The target is a response regulator receiver domain-containing protein from Alphaproteobacteria, possibly just one domain of it.

Target sequence: MDMCDLVEEAGFEAVLARDADHAIAILTGRLDITIVFTDIDMPGSMNGLKLAAAIRERWPPIEIIITTAGLAPDLSSLPARAIFLPKPLVPDDAIRTLQTLAP

Starting nanobody (both chains are numbered sequentially): QVQLVESGGGLVQPGGSLRLSCAASGSISGIILSGWYRQAPGEQRESVASMANSGNTYYADSVKGRFTISRDNAKNTVALQMNSLKPEDTAVYYCHAYVLEDRGASNYWGQGTQVTVSS

A model of the two together, with the target as the first chain:
């Protein structure tokens, strides 16, 4: 089951961004995004931790899920209410997390 | 709520071995990640090893090849086998769990167990 299938199973519409700059452009142009799911290790001008901090500051209601294949980040330093999920994503963990963040 | 109880610390000579164990109880179904941190005097607490629900493991560079994290899902325990111990490994070792809550996630810590590596 891929990430789009997991998101839809949890009751959301998936919108894909190719990097942090594209994600910011989407968020600037849309008002209906409620959850951002981002990898720490992604290409572009900033990594996923910096993206998460920027999103929390600019769009406070948006909920944030952060993932990585490597060692977990400093979990105490994540933006408020952000949730970390390690890779590979366990479907039950991902679906439960999305559901707990649903409005 | 999750409760974590460590055991297995102690004093050992350089090159020796110790095995730390941590039992988890309470609302453990929400645990996403568990592992071990350590803190030496005057230093920040640092991650040593962690294990995800997938079974994947992660280690700090300073302990790779010497420490092994393992988990017994039936007993809800996680263990850290520490081999080839060095004086630099001297620290208080904390069991850690990262747990999904109703909104957000929380970090839970054990009380800590002292590991001292001294000649």
């Amino acid at each position: 089951m891929d990430m789009c299938d997991l998101v839809e199973e949890a009751g959301f519409e998936a919108v894909l961004a190719r990097d942090a700059d594209h994600a910011i452009a989407i968020l600037t142009g849309r008002l209906d995004i409620t959850i951002v799911f981002t990898d720490i290790d992604m290409p572009g001008s900033m990594n996923g931790l910096k993206l998460a901090a920027a999103i929390r500051e600019r769009w406070p209601p948006i909920e944030i899920i952060i993932t990585t294949a490597g060692l977990a980040p400093d979990l105490s330093s994540l933006p408020a209410r952000a949730i970390f999920l390690p890779k590979p994503l366990v479907p039950d963990d991902a679906i439960r997390t999305l559901q707990t963040l649903a409005p | 709520q999750v409760q974590l109880v460590e055991s297995g610390g102690g004093l050992v000579q350089p090159g020796g071995s110790l095995r730390l164990s941590c039992a988890a109880s309470g609302s453990i179904s929400g645990i996403i990640l568990s592992g071990w941190y350590r803190q030496a005097p005057g230093e920040q607490r640092e991650s040593v090893a962690s294990m995800a629900n997938s079974g994947n493991t992660y280690y700090a560079d300073s302990v790779k090849g010497r420490f092994t994290i393992s988990r017994d899902n039936a007993k809800n325990t996680v263990a850290l086998q520490m081999n080839s111990l060095k004086p630099e490994d001297t620290a208080v070792y904390y069991c850690h769990a990262y747990v999904l809550e109703d909104r957000g996630a929380s970090n839970y810590w054990g009380q800590g167990t002292q590991v001292t590596v001294s000649s």

Every structure and outcome described here is a computed prediction, and none rests on a binding measurement.

Binder residue A52, in CDR2, rests against target loop residue P86. What does the substitution A52P do?

Result: A predicted gain, so the variant becomes the parent sequence. Proline keeps the P86 contact. Binder L33 now reaches P86 too, Y37 hydrogen-bonds to the target's P73 backbone, and S47 meets target L71, although some contacts lapse, including binder N53's bond to target D93. The rigid ring may help seat CDR2 against the target.

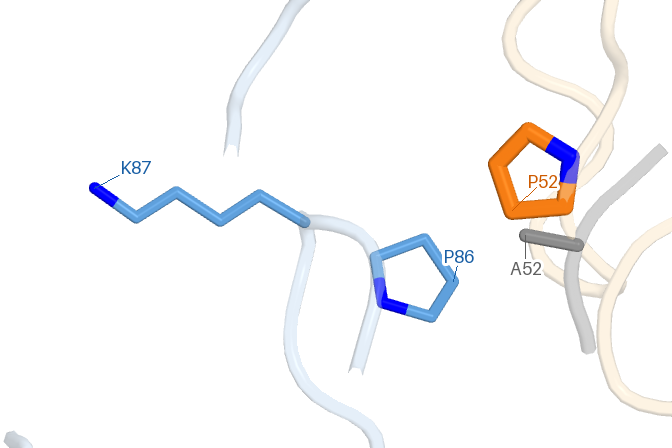
A52P beside target P86 and K87, with the old side chain gray, the new one orange and target residues blue. These views use one predicted model apiece and draw its polar contacts as dashes; only those that persist from model to model count as bonds in the text.

In CDR1, binder I32 only grazes target F84, L85, P86 and D93. How does I32V compare?

Result: The calculation shows no clear change, and I32 stays. Valine still brushes P86 and D93. So loose a contact probably makes the missing carbon unimportant.

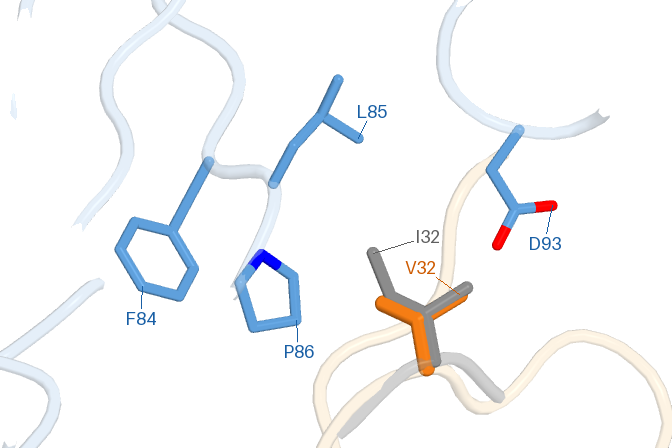
I32V with target F84, L85, P86 and D93.

Binder S54, in CDR2, lies against target P88. What follows from adding a negative charge with S54D?

Result: The variant scores about level with the parent sequence and is set aside. Aspartate touches P88 as serine does and finds no charged partner. Binder Y58 loses its hydrogen bond to the target's K87 backbone, at no evident cost.

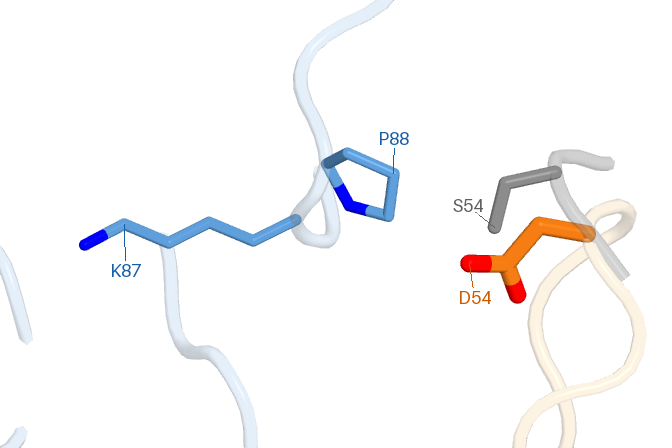
S54D with target K87 and P88.

Binder L33, in CDR1, contacts target F84 and P86. In CDR2, N56 touches target P88, while Y58 covers target A69, G70 and L71 and bonds to the K87 backbone. How do L33M, N56Y and Y58I fare together?

Result: A large predicted loss, and none is kept. M33 and Y56 retain the old contacts, but I58 reaches only L71. Binder Y37, S47 and S50 lose their hydrogen bonds to the backbone of target A72 and P73. Loosening this loop may explain the loss, though no single substitution can be blamed.

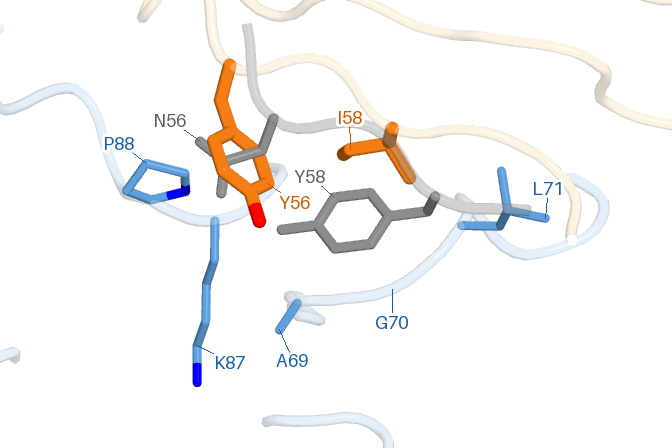
Y58I and N56Y with target A69, G70, L71, K87 and P88.

Binder L100, in CDR3, sits between strand residue L85 and helix residue D93 of the target. What is the effect of L100V?

Result: The calculation disfavors it, so leucine remains. Valine touches target T97 instead of L85 and D93, probably because it is too short to span the space between strand and helix.

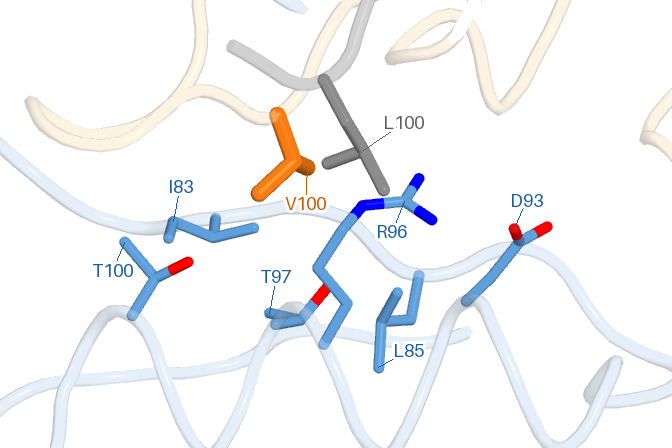
L100V with target I83, L85, D93, R96, T97 and T100.

Binder L33 meets target F84 and P86, Y58 meets target A69 to L71 and K87, and D102 in CDR3 skims target T100. What happens with L33W, Y58N and D102H?

Result: This variant scores far below the parent sequence and is dropped. W33 adds a contact with A72, N58 touches G70 and L71 and bonds to the G70 backbone, and H102 stays peripheral. Binder Y37, S47 and S50 again lose their bonds to the target backbone. The bulky tryptophan may crowd that loop, but its effect is not isolated.

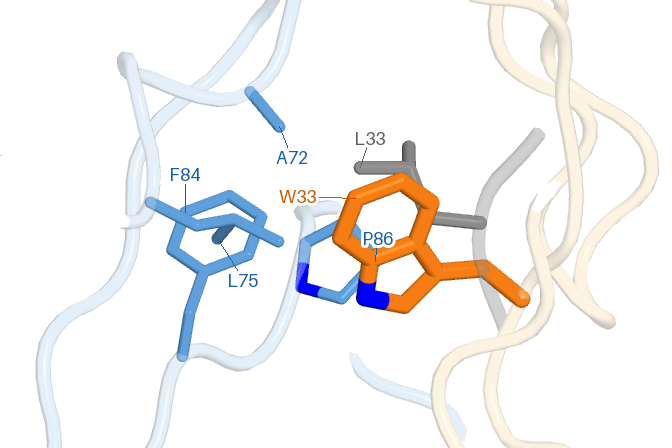
L33W with target A72, L75, F84 and P86.

Binder Y59, in CDR2, has only glancing contact with target L71. Does Y59H matter?

Result: The prediction is essentially unchanged, and the parent sequence stands. Histidine is just as marginal, which suggests that little depends on which ring sits here.

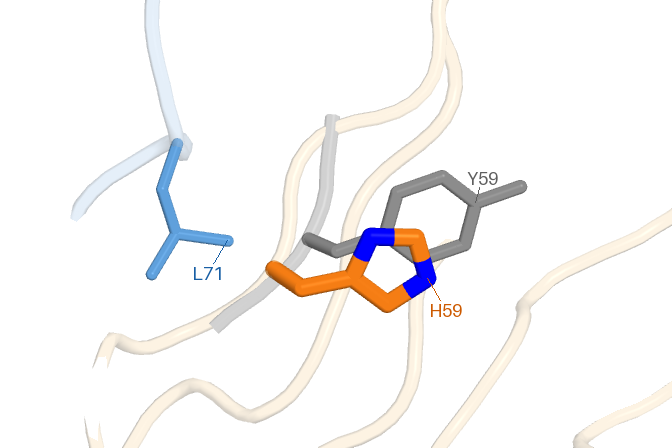
Y59H with target L71.

In the binder's CDR2, S50 hydrogen-bonds to the backbone of target A72, N53 has no lasting partner, and Y59 brushes target L71. What do S50T, N53R and Y59H do in combination?

Result: They are favored by the calculation, and all three enter the parent sequence. T50 keeps the hydrogen bond and adds packing against L71 and A72, while R53 forms a salt bridge with target D93. Binder W109 also engages target D74 and S76. H59 remains marginal and is neutral alone, so threonine's extra methyl group and the new charge pair are the likelier contributors.

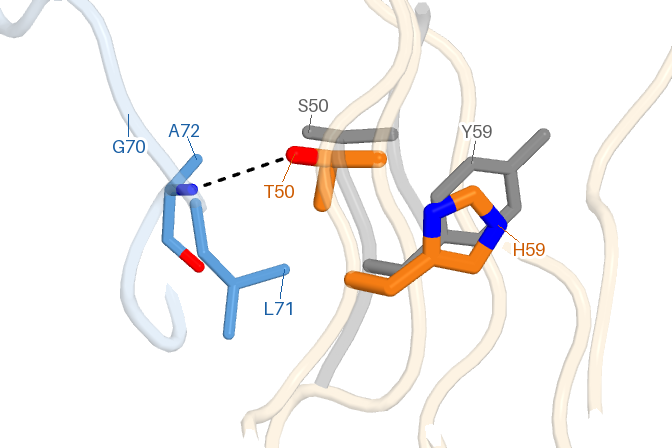
S50T and Y59H with target G70, L71 and A72.

Binder I32 now leans on target P86. How does I32V fare in this setting?

Result: Neither a gain nor a loss is predicted, and isoleucine is retained. Valine only skims P86 and D93, so the closer contact seems to be worth little.

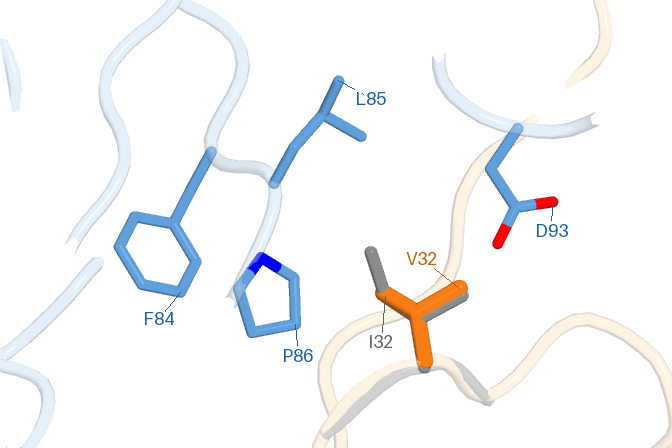
I32V in the updated binder, with target F84, L85, P86 and D93.

Binder L33 touches target F84, Y58 covers target A69 to L71, and N107 in CDR3 lies against target L75 and S76. What comes of L33R, Y58S and N107S?

Result: The calculation strongly disfavors the variant, which is discarded. It cannot be placed reliably on the target, so its contacts are unknown. A charge beside F84 and smaller side chains at the other sites could each be harmful.

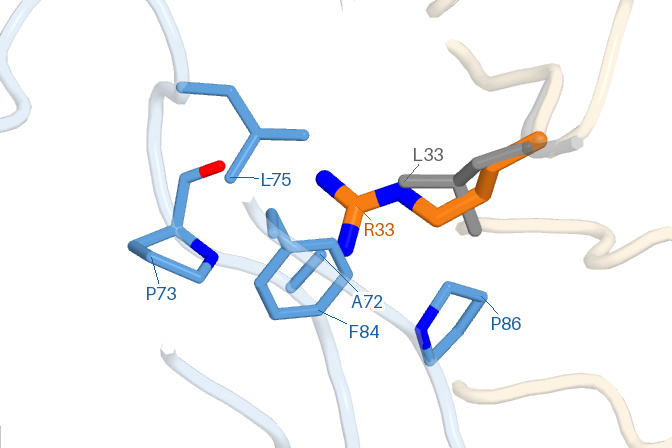
L33R laid onto the parent's pose, with target A72, P73, L75, F84 and P86.

Binder P52 and S54 contact target P86 and P88, respectively. In CDR3, Y98 lies against target L75 and F84 and hydrogen-bonds to the F84 backbone. What is predicted for P52R, S54G and Y98E?

Result: A large loss, leaving the parent sequence as it is. The binder shifts: R52 bonds to the backbone of P86 and P88 and reaches L89 and V90, G54 skims D93, and E98 keeps the F84 bond but gives up L75. Binder Y37 loses target P73 and D74, and R53 ends up near the like charge of target R96. The new bonds apparently cannot offset these disruptions.

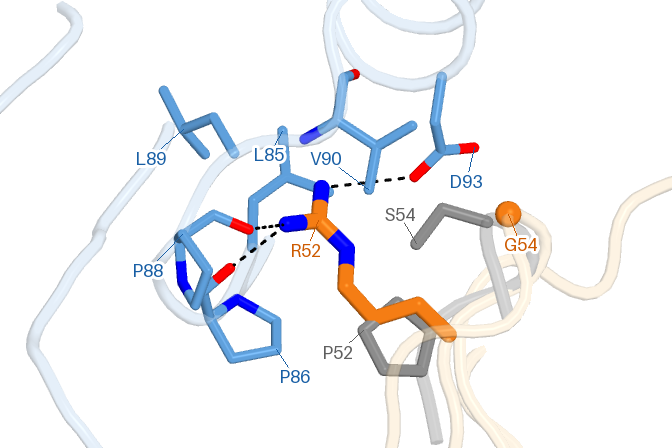
P52R and S54G, with the old binder laid onto the new pose, beside target L85, P86, P88, L89, V90 and D93.

Binder S54 touches target P88, Y98 engages target L75 and F84, and L100 meets target L85 and D93. How does a variant with S54H, Y98R and L100F compare?

Result: It scores far below the parent sequence and is not kept. No dependable binding arrangement emerges, so contacts cannot explain the loss. Placing a charge against nonpolar L75 and F84 is one plausible cause.

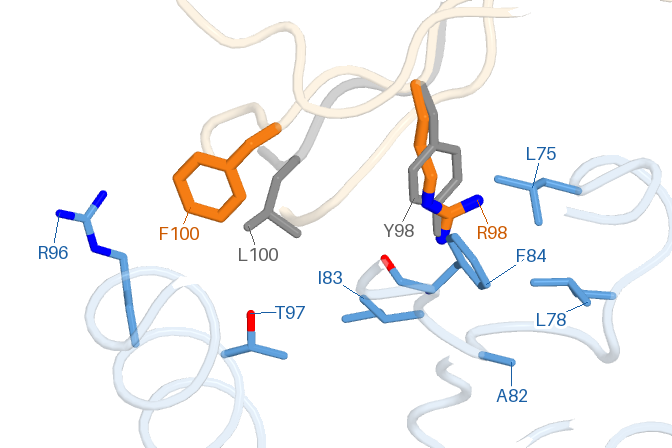
L100F and Y98R laid onto the parent's pose, with target L75, L78, A82, I83, F84, R96 and T97.

Binder L33 contacts target F84, Y58 contacts target A69 to L71, and G104 in CDR3 grazes target I83. What about L33Y, Y58N and G104I?

Result: A predicted loss, and the variant is set aside. Y33 bonds to the A72 backbone and touches A72, L75, F84 and P86. N58 bonds to the A69 backbone, and I104 finds no stable partner. Binder T50 loses its hold on A72, so the tyrosine may be displacing a useful interaction, though the other substitutions could contribute.

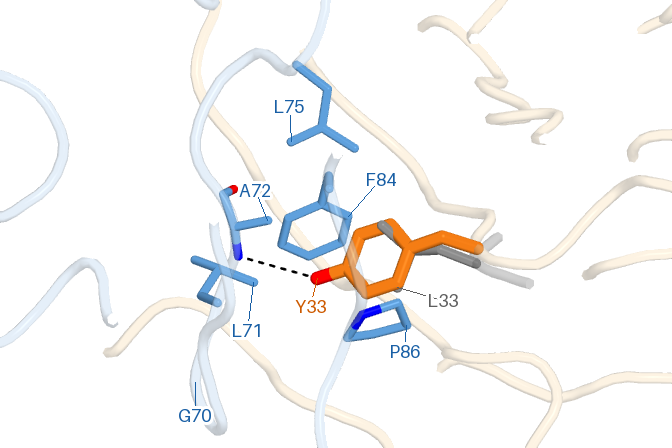
L33Y with target G70, L71, A72, L75, F84 and P86.

The ring of binder Y98 rests on target L75 and F84, and its hydroxyl bonds to the F84 backbone. What does Y98F do?

Result: The predicted loss is large, so tyrosine stays. Phenylalanine preserves the ring contacts but cannot form the hydrogen bond. Only the hydroxyl differs, which points to this bond as an anchor.

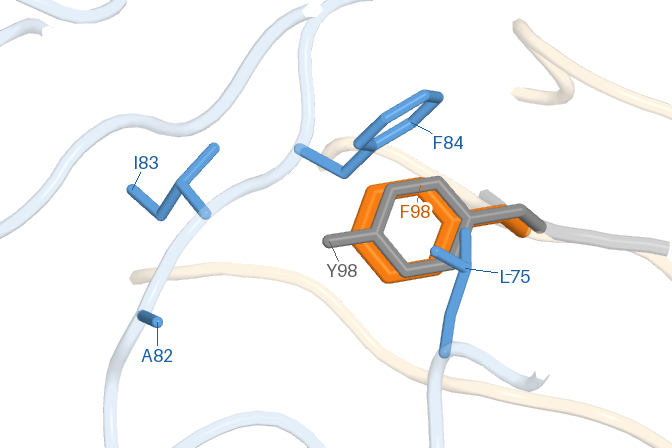
Y98F with target L75, A82, I83 and F84.

Binder I32 touches target P86, while R103 and G104 in CDR3 brush target T100 and I83, respectively. How do I32W, R103L and G104V perform?

Result: They are strongly disfavored by the calculation and go no further. W32 spreads over L85, P86 and D93, L103 meets target T97, T100 and L101, and V104 has no steady partner. Binder L100 moves from L85 and D93 to I83, and W109 loses its bond to target S76. Tryptophan may be taking the space that L100 needs, though the substitutions cannot be separated.

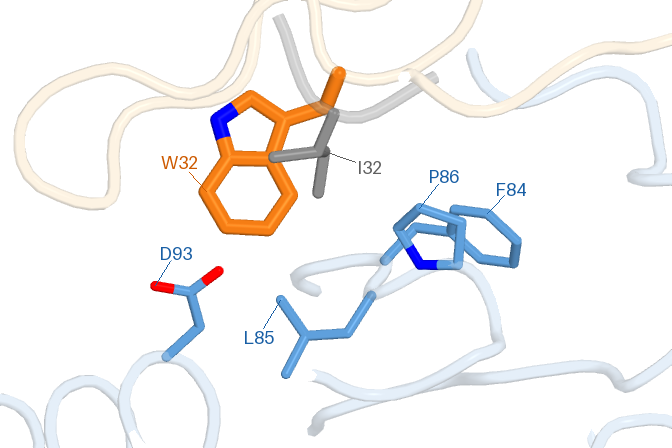
I32W with target F84, L85, P86 and D93.

Binder T50 nestles against target L71 and A72 and bonds to the A72 backbone. What is the effect of T50I?

Result: The variant scores far below the parent sequence, which keeps threonine. Isoleucine retains the packing but loses the hydrogen bond, and binder Y37 lets go of target P73 and D74. Serine and threonine both make this bond, so the site appears to need a small side chain with a hydroxyl.

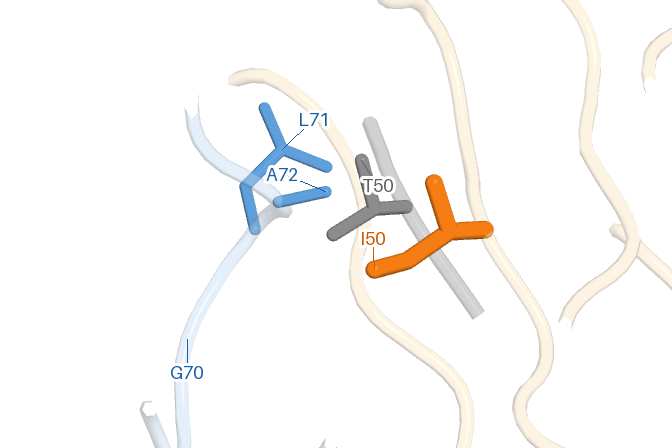
T50I with target G70, L71 and A72.

Binder S54 contacts target P88, Y58 covers target A69 to L71, and D102 skims target T100. What do S54M, Y58M and D102Y bring?

Result: A predicted gain, and all three are carried forward. M54 reaches target V90, M58 keeps G70 and L71, and the backbone of Y102 hydrogen-bonds to target R96. Flexible, nonpolar methionines may suit these loop surfaces, but no substitution can be credited alone.

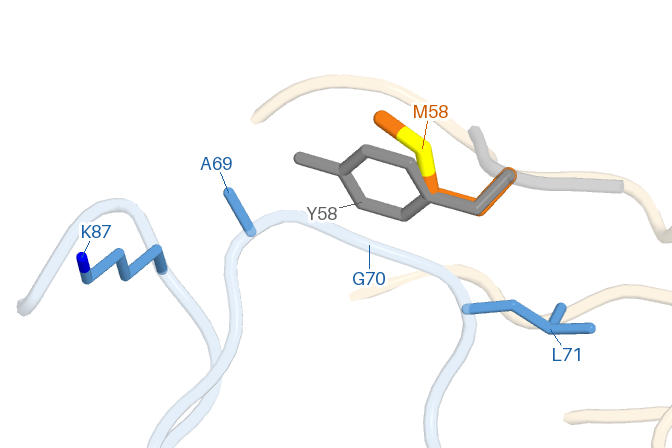
Y58M with target A69, G70, L71 and K87.

This variant is the best overall. It carries S50T, A52P, N53R, S54M, Y58M, Y59H and D102Y, scores far above the starting nanobody and has a confidently predicted interface.

Final sequence: QVQLVESGGGLVQPGGSLRLSCAASGSISGIILSGWYRQAPGEQRESVATMPRMGNTMHADSVKGRFTISRDNAKNTVALQMNSLKPEDTAVYYCHAYVLEYRGASNYWGQGTQVTVSS

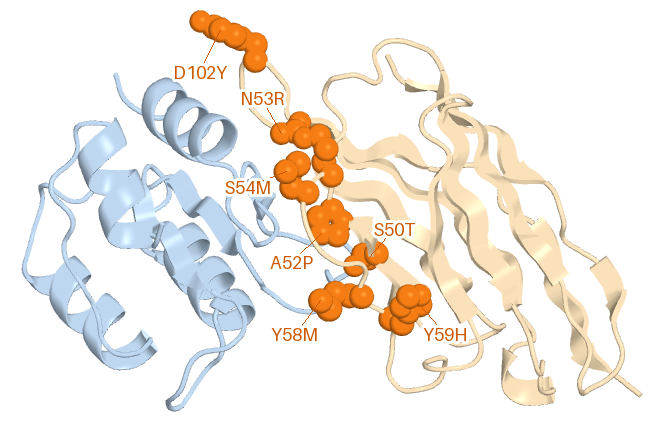
The final complex, with the target pale blue, the binder pale orange and side chains that differ from the start as orange spheres.

The predictions favor a binder that hydrogen-bonds to this target's exposed backbone and packs closely around those bonds. The clearest requirements are tyrosine at binder position 98, against target L75 and F84, and a small hydroxyl side chain at 50, against L71 and A72. The binder's framework supports them: Y37 and S47 bond to the backbone of target P73 and A72, while R45 and W109 engage target D74 and S76.

Single substitutions also favor proline over alanine at binder position 52, beside target P86, and leucine over valine at 100, between target L85 and D93. Arginine at 53 opposite target D93, methionines at 54 and 58, and tyrosine at 102 are supported only in combination. Binder positions 32 and 59 tolerate conservative changes.

The calculations argue against removing the hydroxyl at 50 or 98 and against shortening L100. Every variant replacing binder L33 or G104 also scores below its parent, though always with other substitutions present. Above all, avoid bulky side chains whose extra contacts come at the expense of the existing bonds to the target's backbone.